# Reading a minibinder's interface with ribosomal protein uL22

The target, large ribosomal subunit protein uL22 from Gloeobacter violaceus: MADEVKAVARFIRMSPFKVRRILDQIRGRSYQDALIILQFMPHAATEPIKKVLESAAANAEHNFSLDRRALVVSTAFADGGPVLKRFRAGDRGRARPVRKRTSHITVAVRSTSEVE

The starting minibinder, 94 residues long: PTIEELVDMIVAAALAGDKKKIMKLARQLWKKADDDQEAFRAIDKAVEKVVEKTDDEKIQNRLIRVLFRAAKEGVKDDGTVVVLFPVPGDDDDQ

Folding the sequences together gives this model.
């Protein structure tokens, strides 16, 4: 295999700082270990990351015929995305603007079948 | 049209609520971009500009969904997958 197999999630509604803290825990781990780690972390922030990781693994399996059990997380990072404006109820029904940060998450896997 | 001009046209179509035009322009943007990174930068710019011009969440979310569809068609077959989590209503205001 010449290259990593990656997946990108864009416009994820959480700050890149929070995302990066989670990605640091899975970078360099086997695919299976990374899933376990995400399953035991607190909580809403892990779902988008888990989906990206699973998408990368699915691409590796589908496009490159790689075994999910032999994959490791070779790359994991987040970039800042656009800040979205949202509104919440304020005094007497007046809408109040709220700024919501977004992130773009990249996770890549590669095969380590030689190790196993 | 240049990538920058396409971005401005996408912004205008988004503000007008013209979903089909957004899709058509986004497809053109993906064809014109030399690589996936250029296309993604342009898409981010379009979203930023729409967010600056309107507070309407429906307009913003529609744009993101259409851009996601266009990206799935336009991303090269090199193992890159675009996964978006727009307002599925799931993680920000719950």
């Amino acid at each position: 295999m010449a290259d990593e197999v990656k997946a990108v999630a864009r416009f994820i509604r959480m700050s890149p700082f929070k995302v990066r803290r989670i990605l640091d825990q899975i970078r360099g781990r086997s695919y299976q270990d990374a899933l376990i780690i995400l399953q035991f972390m607190p909580h809403a922030a892990t779902e988008p990351i888990k989906k990206v990781l699973e998408s990368a693994a699915a691409n590796a399996e589908h496009n490159f015929s790689l075994d999910r059990r032999a994959l490791v997380v070779s790359t994991a990072f987040a970039d800042g995305g656009p800040v979205l404006k949202r509104f919440r109820a304020g005094d007497r029904g007046r809408a109040r603007p709220v700024r919501k940060r977004t992130s773009h998450i990249t996770v890549a896997v590669r095969s380590t079948s030689e190790v196993e | 049209p240049t990538i920058e001009e396409l971005v401005d046209m996408i912004v205008a179509a988004a503000l007008a609520g013209d979903k089909k035009k957004i899709m058509k322009l986004a497809r053109q943007l993906w064809k014109k971009a030399d690589d996936d990174q250029e296309a993604f930068r342009a898409i981010d710019k379009a979203v930023e500009k729409v967010v600056e011009k309107t507070d309407d969440e429906k307009i913003q979310n529609r744009l993101i969904r259409v851009l996601f569809r266009a990206a799935k068609e336009g991303v090269k077959d090199d193992g890159t997958v675009v996964v978006l989590f727009p307002v599925p209503g799931d993680d920000d205001d719950q």

The site lay mostly on the target's strands, with a helical surface alongside. On the binder's helix 3, F40 and D44 met target R10, while V47, E48 and V51 covered target F11, P82, L84 and K85. Helix 4 reached target R86 and F11. Further along the binder, a short strand and its flanking loops paired backbone to backbone with target V8 and placed binder F85 among target A9, I12, P48 and K51.

Every structure and every effect on binding described here was computed, not measured. Each round mutated the reference, meaning the best design so far, and was judged against it. All mutations were in the binder.

## The helical face

Round 1 introduced V47K/E57Y, and the variant ranked lower than the starting design. On helix 3, binder V47 had rested against target F11 and P82, while E57 on helix 4 had formed a salt bridge with target R86. The variant could not be placed reliably on the target, so its new contacts were unknown. Putting a charged lysine against nonpolar rings was a plausible cost, although the tyrosine's share could not be separated out. Neither mutation was kept.

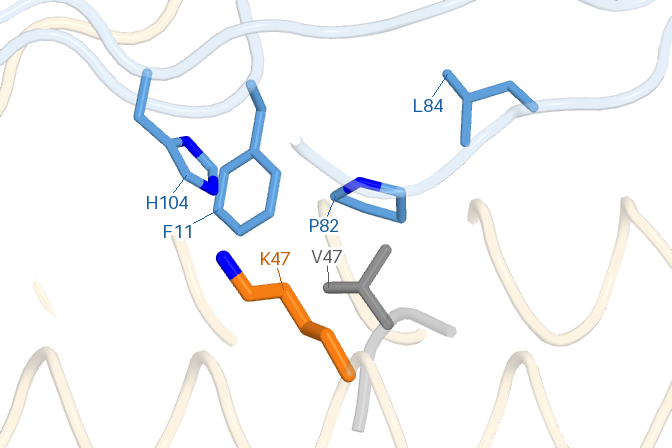
V47K is shown with target F11, P82, L84 and H104, the old side chain in gray, the new one in orange and the target residues in blue. Throughout, dashed lines are the polar contacts of just the one model drawn; only those that persist from model to model count as bonds in the text.

In round 2, D44S/E52N underperformed in silico. Both positions lay on helix 3, but binder E52 had no consistent partner, whereas D44 had made a salt bridge with target R10 and a hydrogen bond to target H104. Serine is shorter than aspartate and uncharged, which made D44S the likelier cause. That remained an inference, since the mutations came together and yielded no dependable model of the complex.

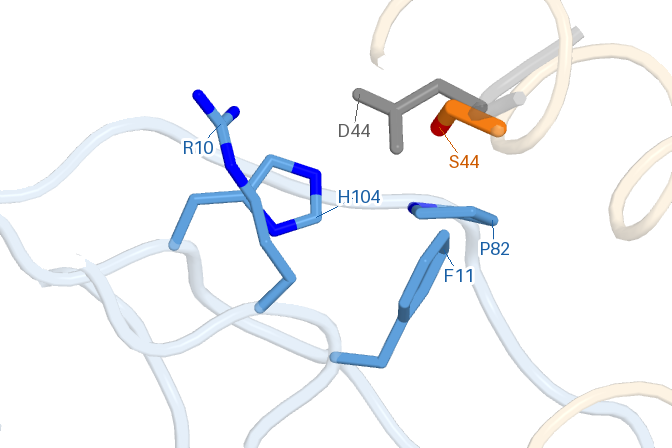
D44S is shown beside target R10, F11, P82 and H104.

## The strand, its loops and the edge of helix 3

The pair E48Q/F85Q, in round 3, left the ranking about where it was. On helix 3, binder E48 had leaned on target P82, which the glutamine only grazed. In the loop after the strand, Q85 held none of the contacts that the phenylalanine had made with target A9, I12, P48 and K51. An aromatic ring in such a patch can look essential, yet the prediction apparently depended little on it. The starting design remained the reference.

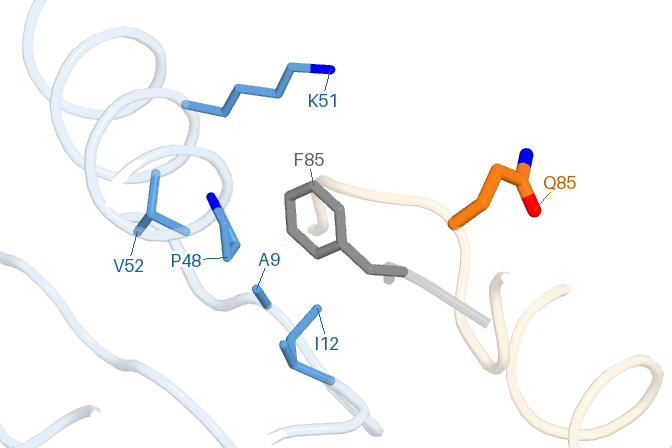
F85Q is shown with target A9, I12, P48, K51 and V52.

V81S was predicted to be harmless in round 4, though it brought no gain and was not kept. This strand valine had lain against target A7 and N59. Serine gave up that packing, hydrogen-bonded to target S55, and paired its backbone with target K6 as well as V8. Strand pairing uses main-chain atoms, which may explain why a small polar side chain could serve here.

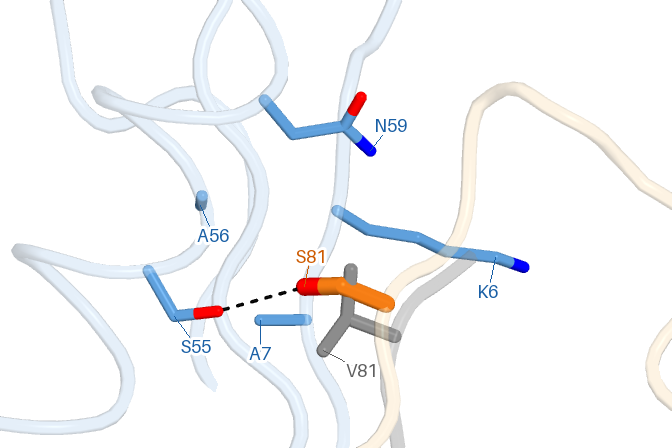
V81S is shown among target K6, A7, S55, A56 and N59.

With G79N/T80L in round 5, the modelled interface improved. Binder N79, just before the strand, retained the glycine's backbone hydrogen bond to target N59 and added backbone pairing with target K6. In the strand itself, T80 had touched only target K6, but leucine extended across K6, A7 and V8. Elsewhere, binder D77 gained a salt bridge with target K6, and binder F40 a backbone hydrogen bond to target R10. Longer pairing and broader nonpolar cover could both have helped, and neither mutation was tested alone. The double mutant became the reference.

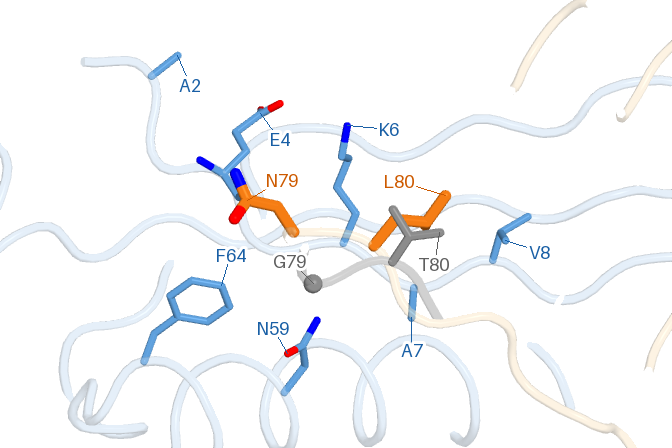
G79N and T80L are shown with target A2, E4, K6, A7, V8, N59 and F64.

Round 6 tried D78P, which ranked level with the new reference and was not retained. Aspartate and proline alike only brushed target F64 from this loop position. Binder N79 picked up packing against that ring, while binder V83 lost its contact with target K51. The loop seemed to accept proline's restricted backbone without profiting from it.

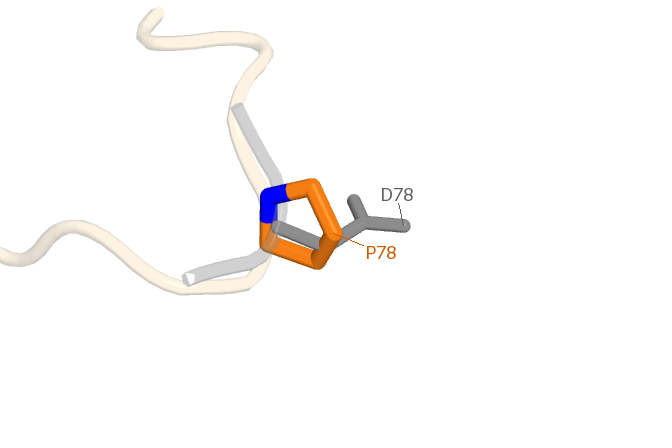
D78P is shown with no target residue near enough to be drawn.

Predicted affinity was lower for V81W/V83E in round 7. Tryptophan preserved the strand's backbone pairing, but left target A7 and lay against target A58, N59 and H62. Binder V83 had packed against target V8, A9 and K51; glutamate stayed on A9, hydrogen-bonded to target S55 and added backbone pairing with target R10. Contacts also appeared at target F64 and V52, so a shortage of contacts did not explain the result. Partly burying a charge or accommodating a bulky ring may have cost more than the additions returned. Both mutations were dropped.

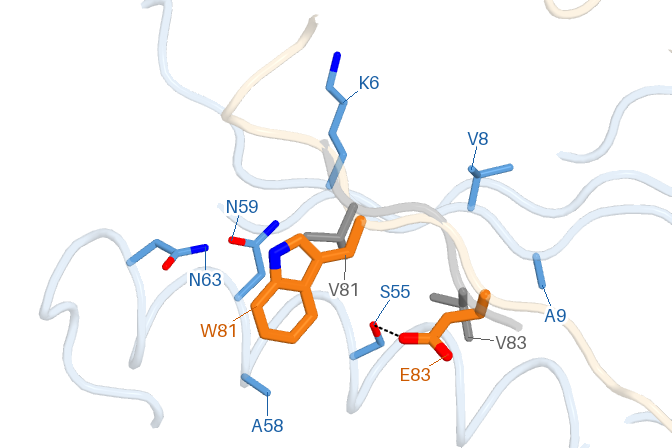
V81W and V83E are shown with target K6, V8, A9, S55, A58, N59 and N63.

## Around the target's arginines and F11

In round 8, N61Y made little difference to the ranking. In the reference, this helix 4 asparagine hydrogen-bonded to target R13, although in the starting design it had reached target R86. Tyrosine made no lasting contact with the target. A bond that changed partners between models and vanished without penalty was probably a minor contributor. The reference kept its asparagine.

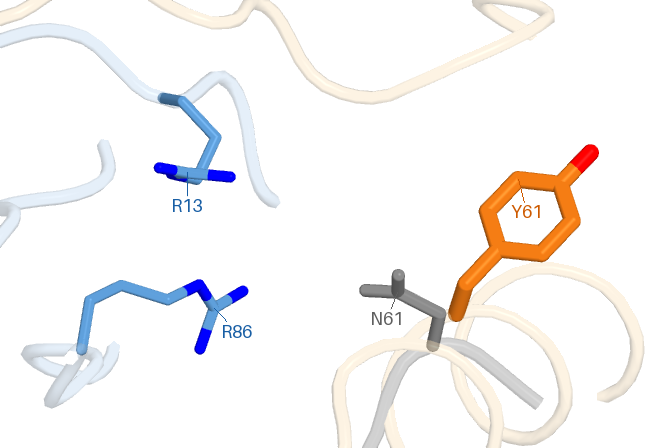
N61Y is shown near target R13 and R86.

I43Q, in round 9, outperformed the reference in silico. The isoleucine on helix 3 had packed against target F11, whereas glutamine had no steady partner on the target, so the contacts did not explain the gain. A polar residue may have suited this position on the helix, or left neighbouring side chains more room around target F11. I43Q was carried forward with G79N/T80L.

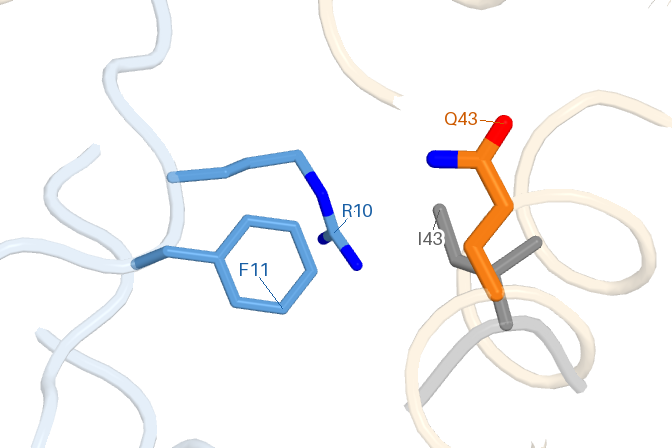
I43Q is shown beside target R10 and F11.

Round 10 combined E48F/Q60E, and predicted affinity was essentially unchanged. Phenylalanine on helix 3 only skimmed target P82, where the glutamate had packed. On helix 4, the hydrogen bond from binder Q60 to target R86 became a salt bridge from E60. Charge pairs at a protein surface compete with water, which could be why this apparent upgrade came with no net benefit. Neither mutation was adopted.

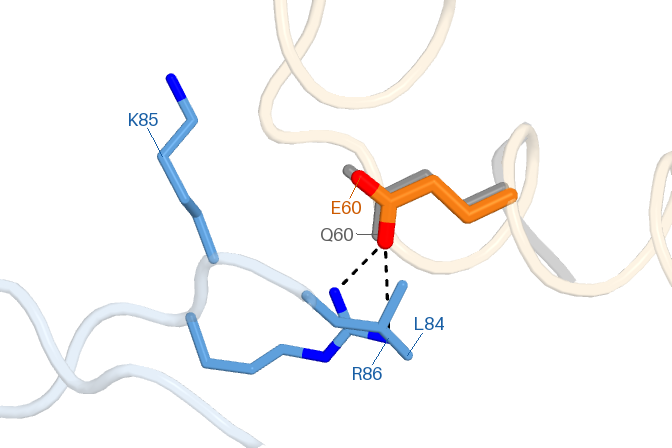
Q60E is shown with target L84, K85 and R86.

D44Y/N79L ranked far lower in round 11 and was discarded. Binder D44 had bridged to target R10, hydrogen-bonded to target H104 and packed against target P82. Binder N79 had used its backbone to bond with target K6 and N59. No trustworthy arrangement emerged for the variant. Leucine could in principle supply the same backbone bonds, but tyrosine could not replace a compact negative charge. Together with round 2, this pointed toward D44 as an anchor, although it was never mutated alone.

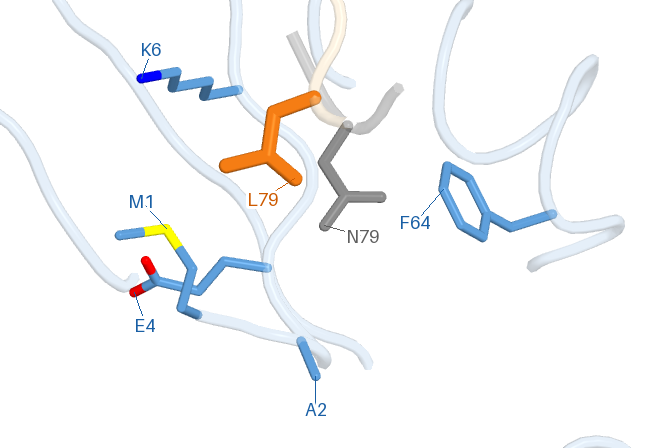
N79L is shown with target M1, A2, E4, K6 and F64.

The single mutation F40L was predicted to be harmful in round 12. Like the phenylalanine, leucine on helix 3 packed against target R10 and made a backbone hydrogen bond to it. The differences lay farther away: binder D77 lost its salt bridge with target K6, binder N79 its bond to target N59, and binder V81 its packing on target A7. Binder D55 did gain a salt bridge with target K85. The flat ring may have seated against the arginine in a way that also helped position the strand, and F40 stayed.

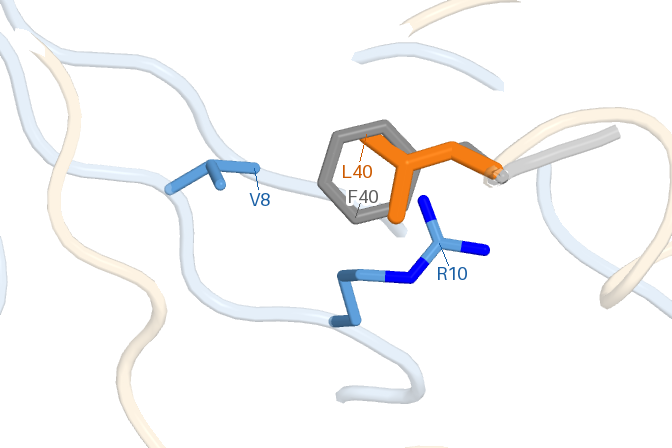
F40L is shown next to target V8 and R10.

The single mutation F68L was predicted to be helpful in round 13. Phenylalanine at this helix 4 position had made no consistent target contact, but leucine packed against target F11. The smaller, branched side chain presumably fitted beside that ring more easily. The same substitution had thus gone opposite ways at binder positions 40 and 68, one facing an arginine and the other a phenylalanine. F68L joined the reference.

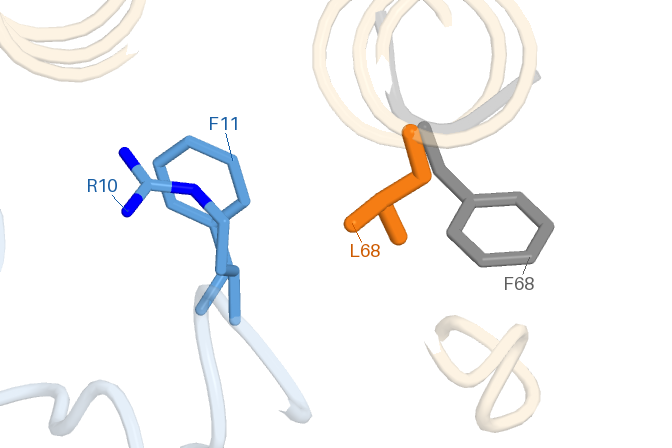
F68L is shown next to target R10 and F11.

Round 14 tested E57D, which ranked about the same and was left behind. Aspartate on helix 4 preserved the salt bridge with target R86 but lacked the glutamate's packing against it. That extra reach appeared to matter little.

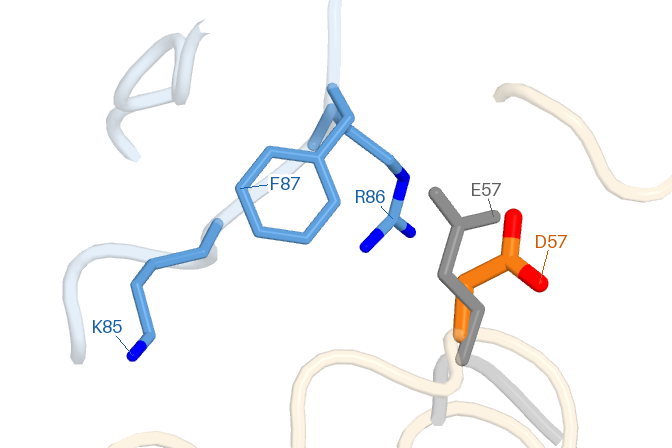
E57D is shown with target K85, R86 and F87.

The modelled interface deteriorated with L68Y in round 15. Tyrosine lost the leucine's packing against target F11 and made only glancing contact with target R10. Both aromatic residues seen at this position had failed to settle against F11 and had ranked below leucine, supporting the idea that shape mattered more than size of nonpolar surface. The reference retained L68.

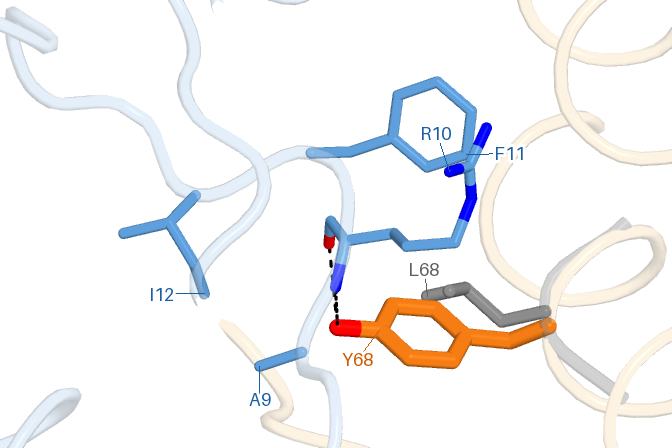
L68Y is shown with target A9, R10, F11 and I12.

## The loops and neighbouring helix positions

In round 16, E57D/V83I performed on a par with the reference in silico. Binder D57 again held the salt bridge with target R86, this time with packing too. Just past the strand, isoleucine kept the valine's backbone pairing with target V8 and its packing on V8 and A9, and also reached target A7, K51, V52 and S55. There seemed to be room for a larger nonpolar side chain, but the wider contact brought no evident reward, and the pair was not kept.

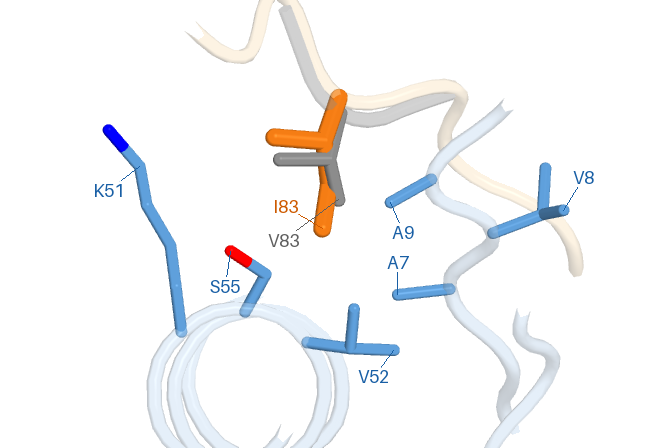
V83I is shown among target A7, V8, A9, K51, V52 and S55.

E52F/V87I was predicted to be neutral in round 17. Binder position 52, on helix 3, had no regular target contact as either glutamate or phenylalanine. In the binder's tail, V87 had just brushed target R13, and isoleucine did not maintain even that. Added nonpolar surface apparently had nothing to engage, and the reference stood.

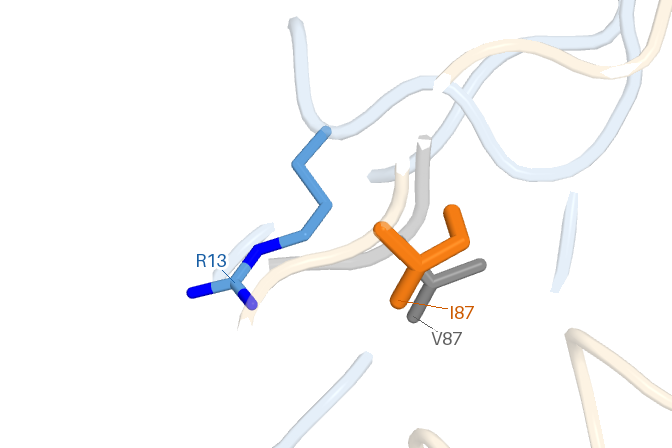
V87I is shown near target R13.

Round 18 brought D55W/P88T, with no appreciable shift in predicted affinity. In the loop between helices 3 and 4, binder D55 had formed a salt bridge with target K85 and touched target F87. Tryptophan exchanged the charge pair for packing across target K85, R86, F87 and P97. In the tail, threonine replaced the proline's packing on target R13 with a backbone hydrogen bond. These trades may have balanced, or each may have been small. Neither was carried forward.

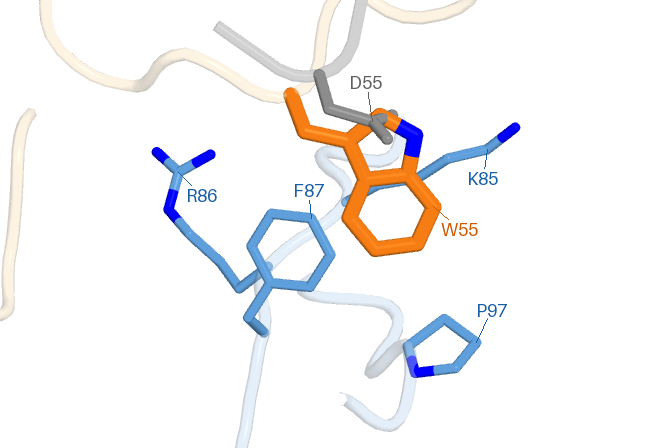
D55W is shown with target K85, R86, F87 and P97.

E57K/F85V, in round 19, ranked alongside the reference and did not replace it. Lysine still lay against target R86, despite reversing the charge and losing the salt bridge. Binder V85 kept contact with target I12 and K51 but not P48, while binder V83 gained packing on target S55. This tolerance suggested that the E57 salt bridge was dispensable, and made V47K the stronger suspect in round 1.

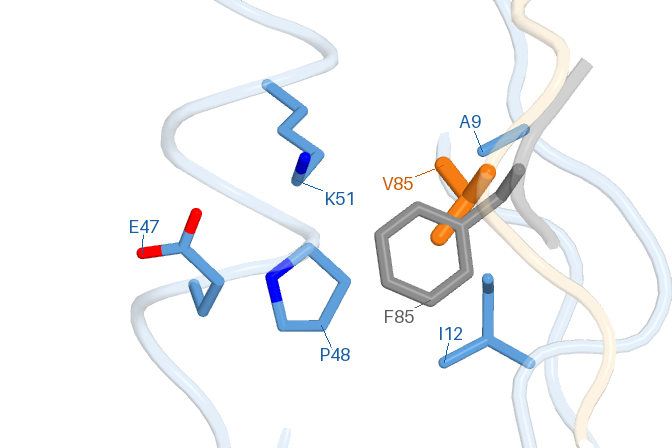
F85V is shown with target A9, I12, E47, P48 and K51.

## The whole interface

The best design was the reference established in round 13. It carried I43Q/F68L/G79N/T80L, ranked far higher than the starting design and had a confidently predicted interface.

Its sequence: PTIEELVDMIVAAALAGDKKKIMKLARQLWKKADDDQEAFRAQDKAVEKVVEKTDDEKIQNRLIRVLLRAAKEGVKDDNLVVVLFPVPGDDDDQ

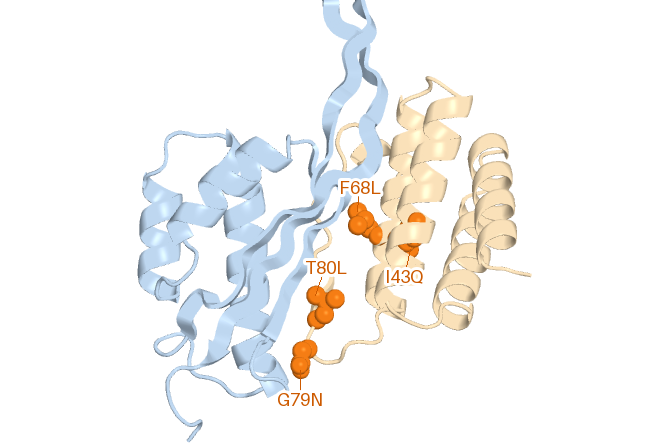
The whole final complex is shown with the target in pale blue, the binder in pale orange and the side chains that differ from the start as orange spheres.

The predictions favored a binder that combined helix packing around target R10 and F11 with backbone pairing along target K6 to V8. Facing R10, they preferred phenylalanine to leucine at binder position 40 and, judging from paired mutations, a short acidic side chain at 44. Around target F11, the best design used aliphatic residues at binder positions 47, 64 and 68, with direct evidence for leucine at 68, and glutamine ranked above isoleucine at 43. Along the binder's strand, N79 and L80 were favored as a pair, with valine or serine accepted at 81 and valine or isoleucine at 83.

Binder positions 48, 55, 57, 60, 61, 78, 85, 87 and 88 each tolerated substitution without a predicted gain. The models argued against an aromatic residue at 68 and against replacing the ring at 40 with leucine. Less certainly, because these mutations came in pairs, they also disfavored removing the aspartate at 44, placing lysine at 47, and combining a bulky residue at 81 with a negative charge at 83.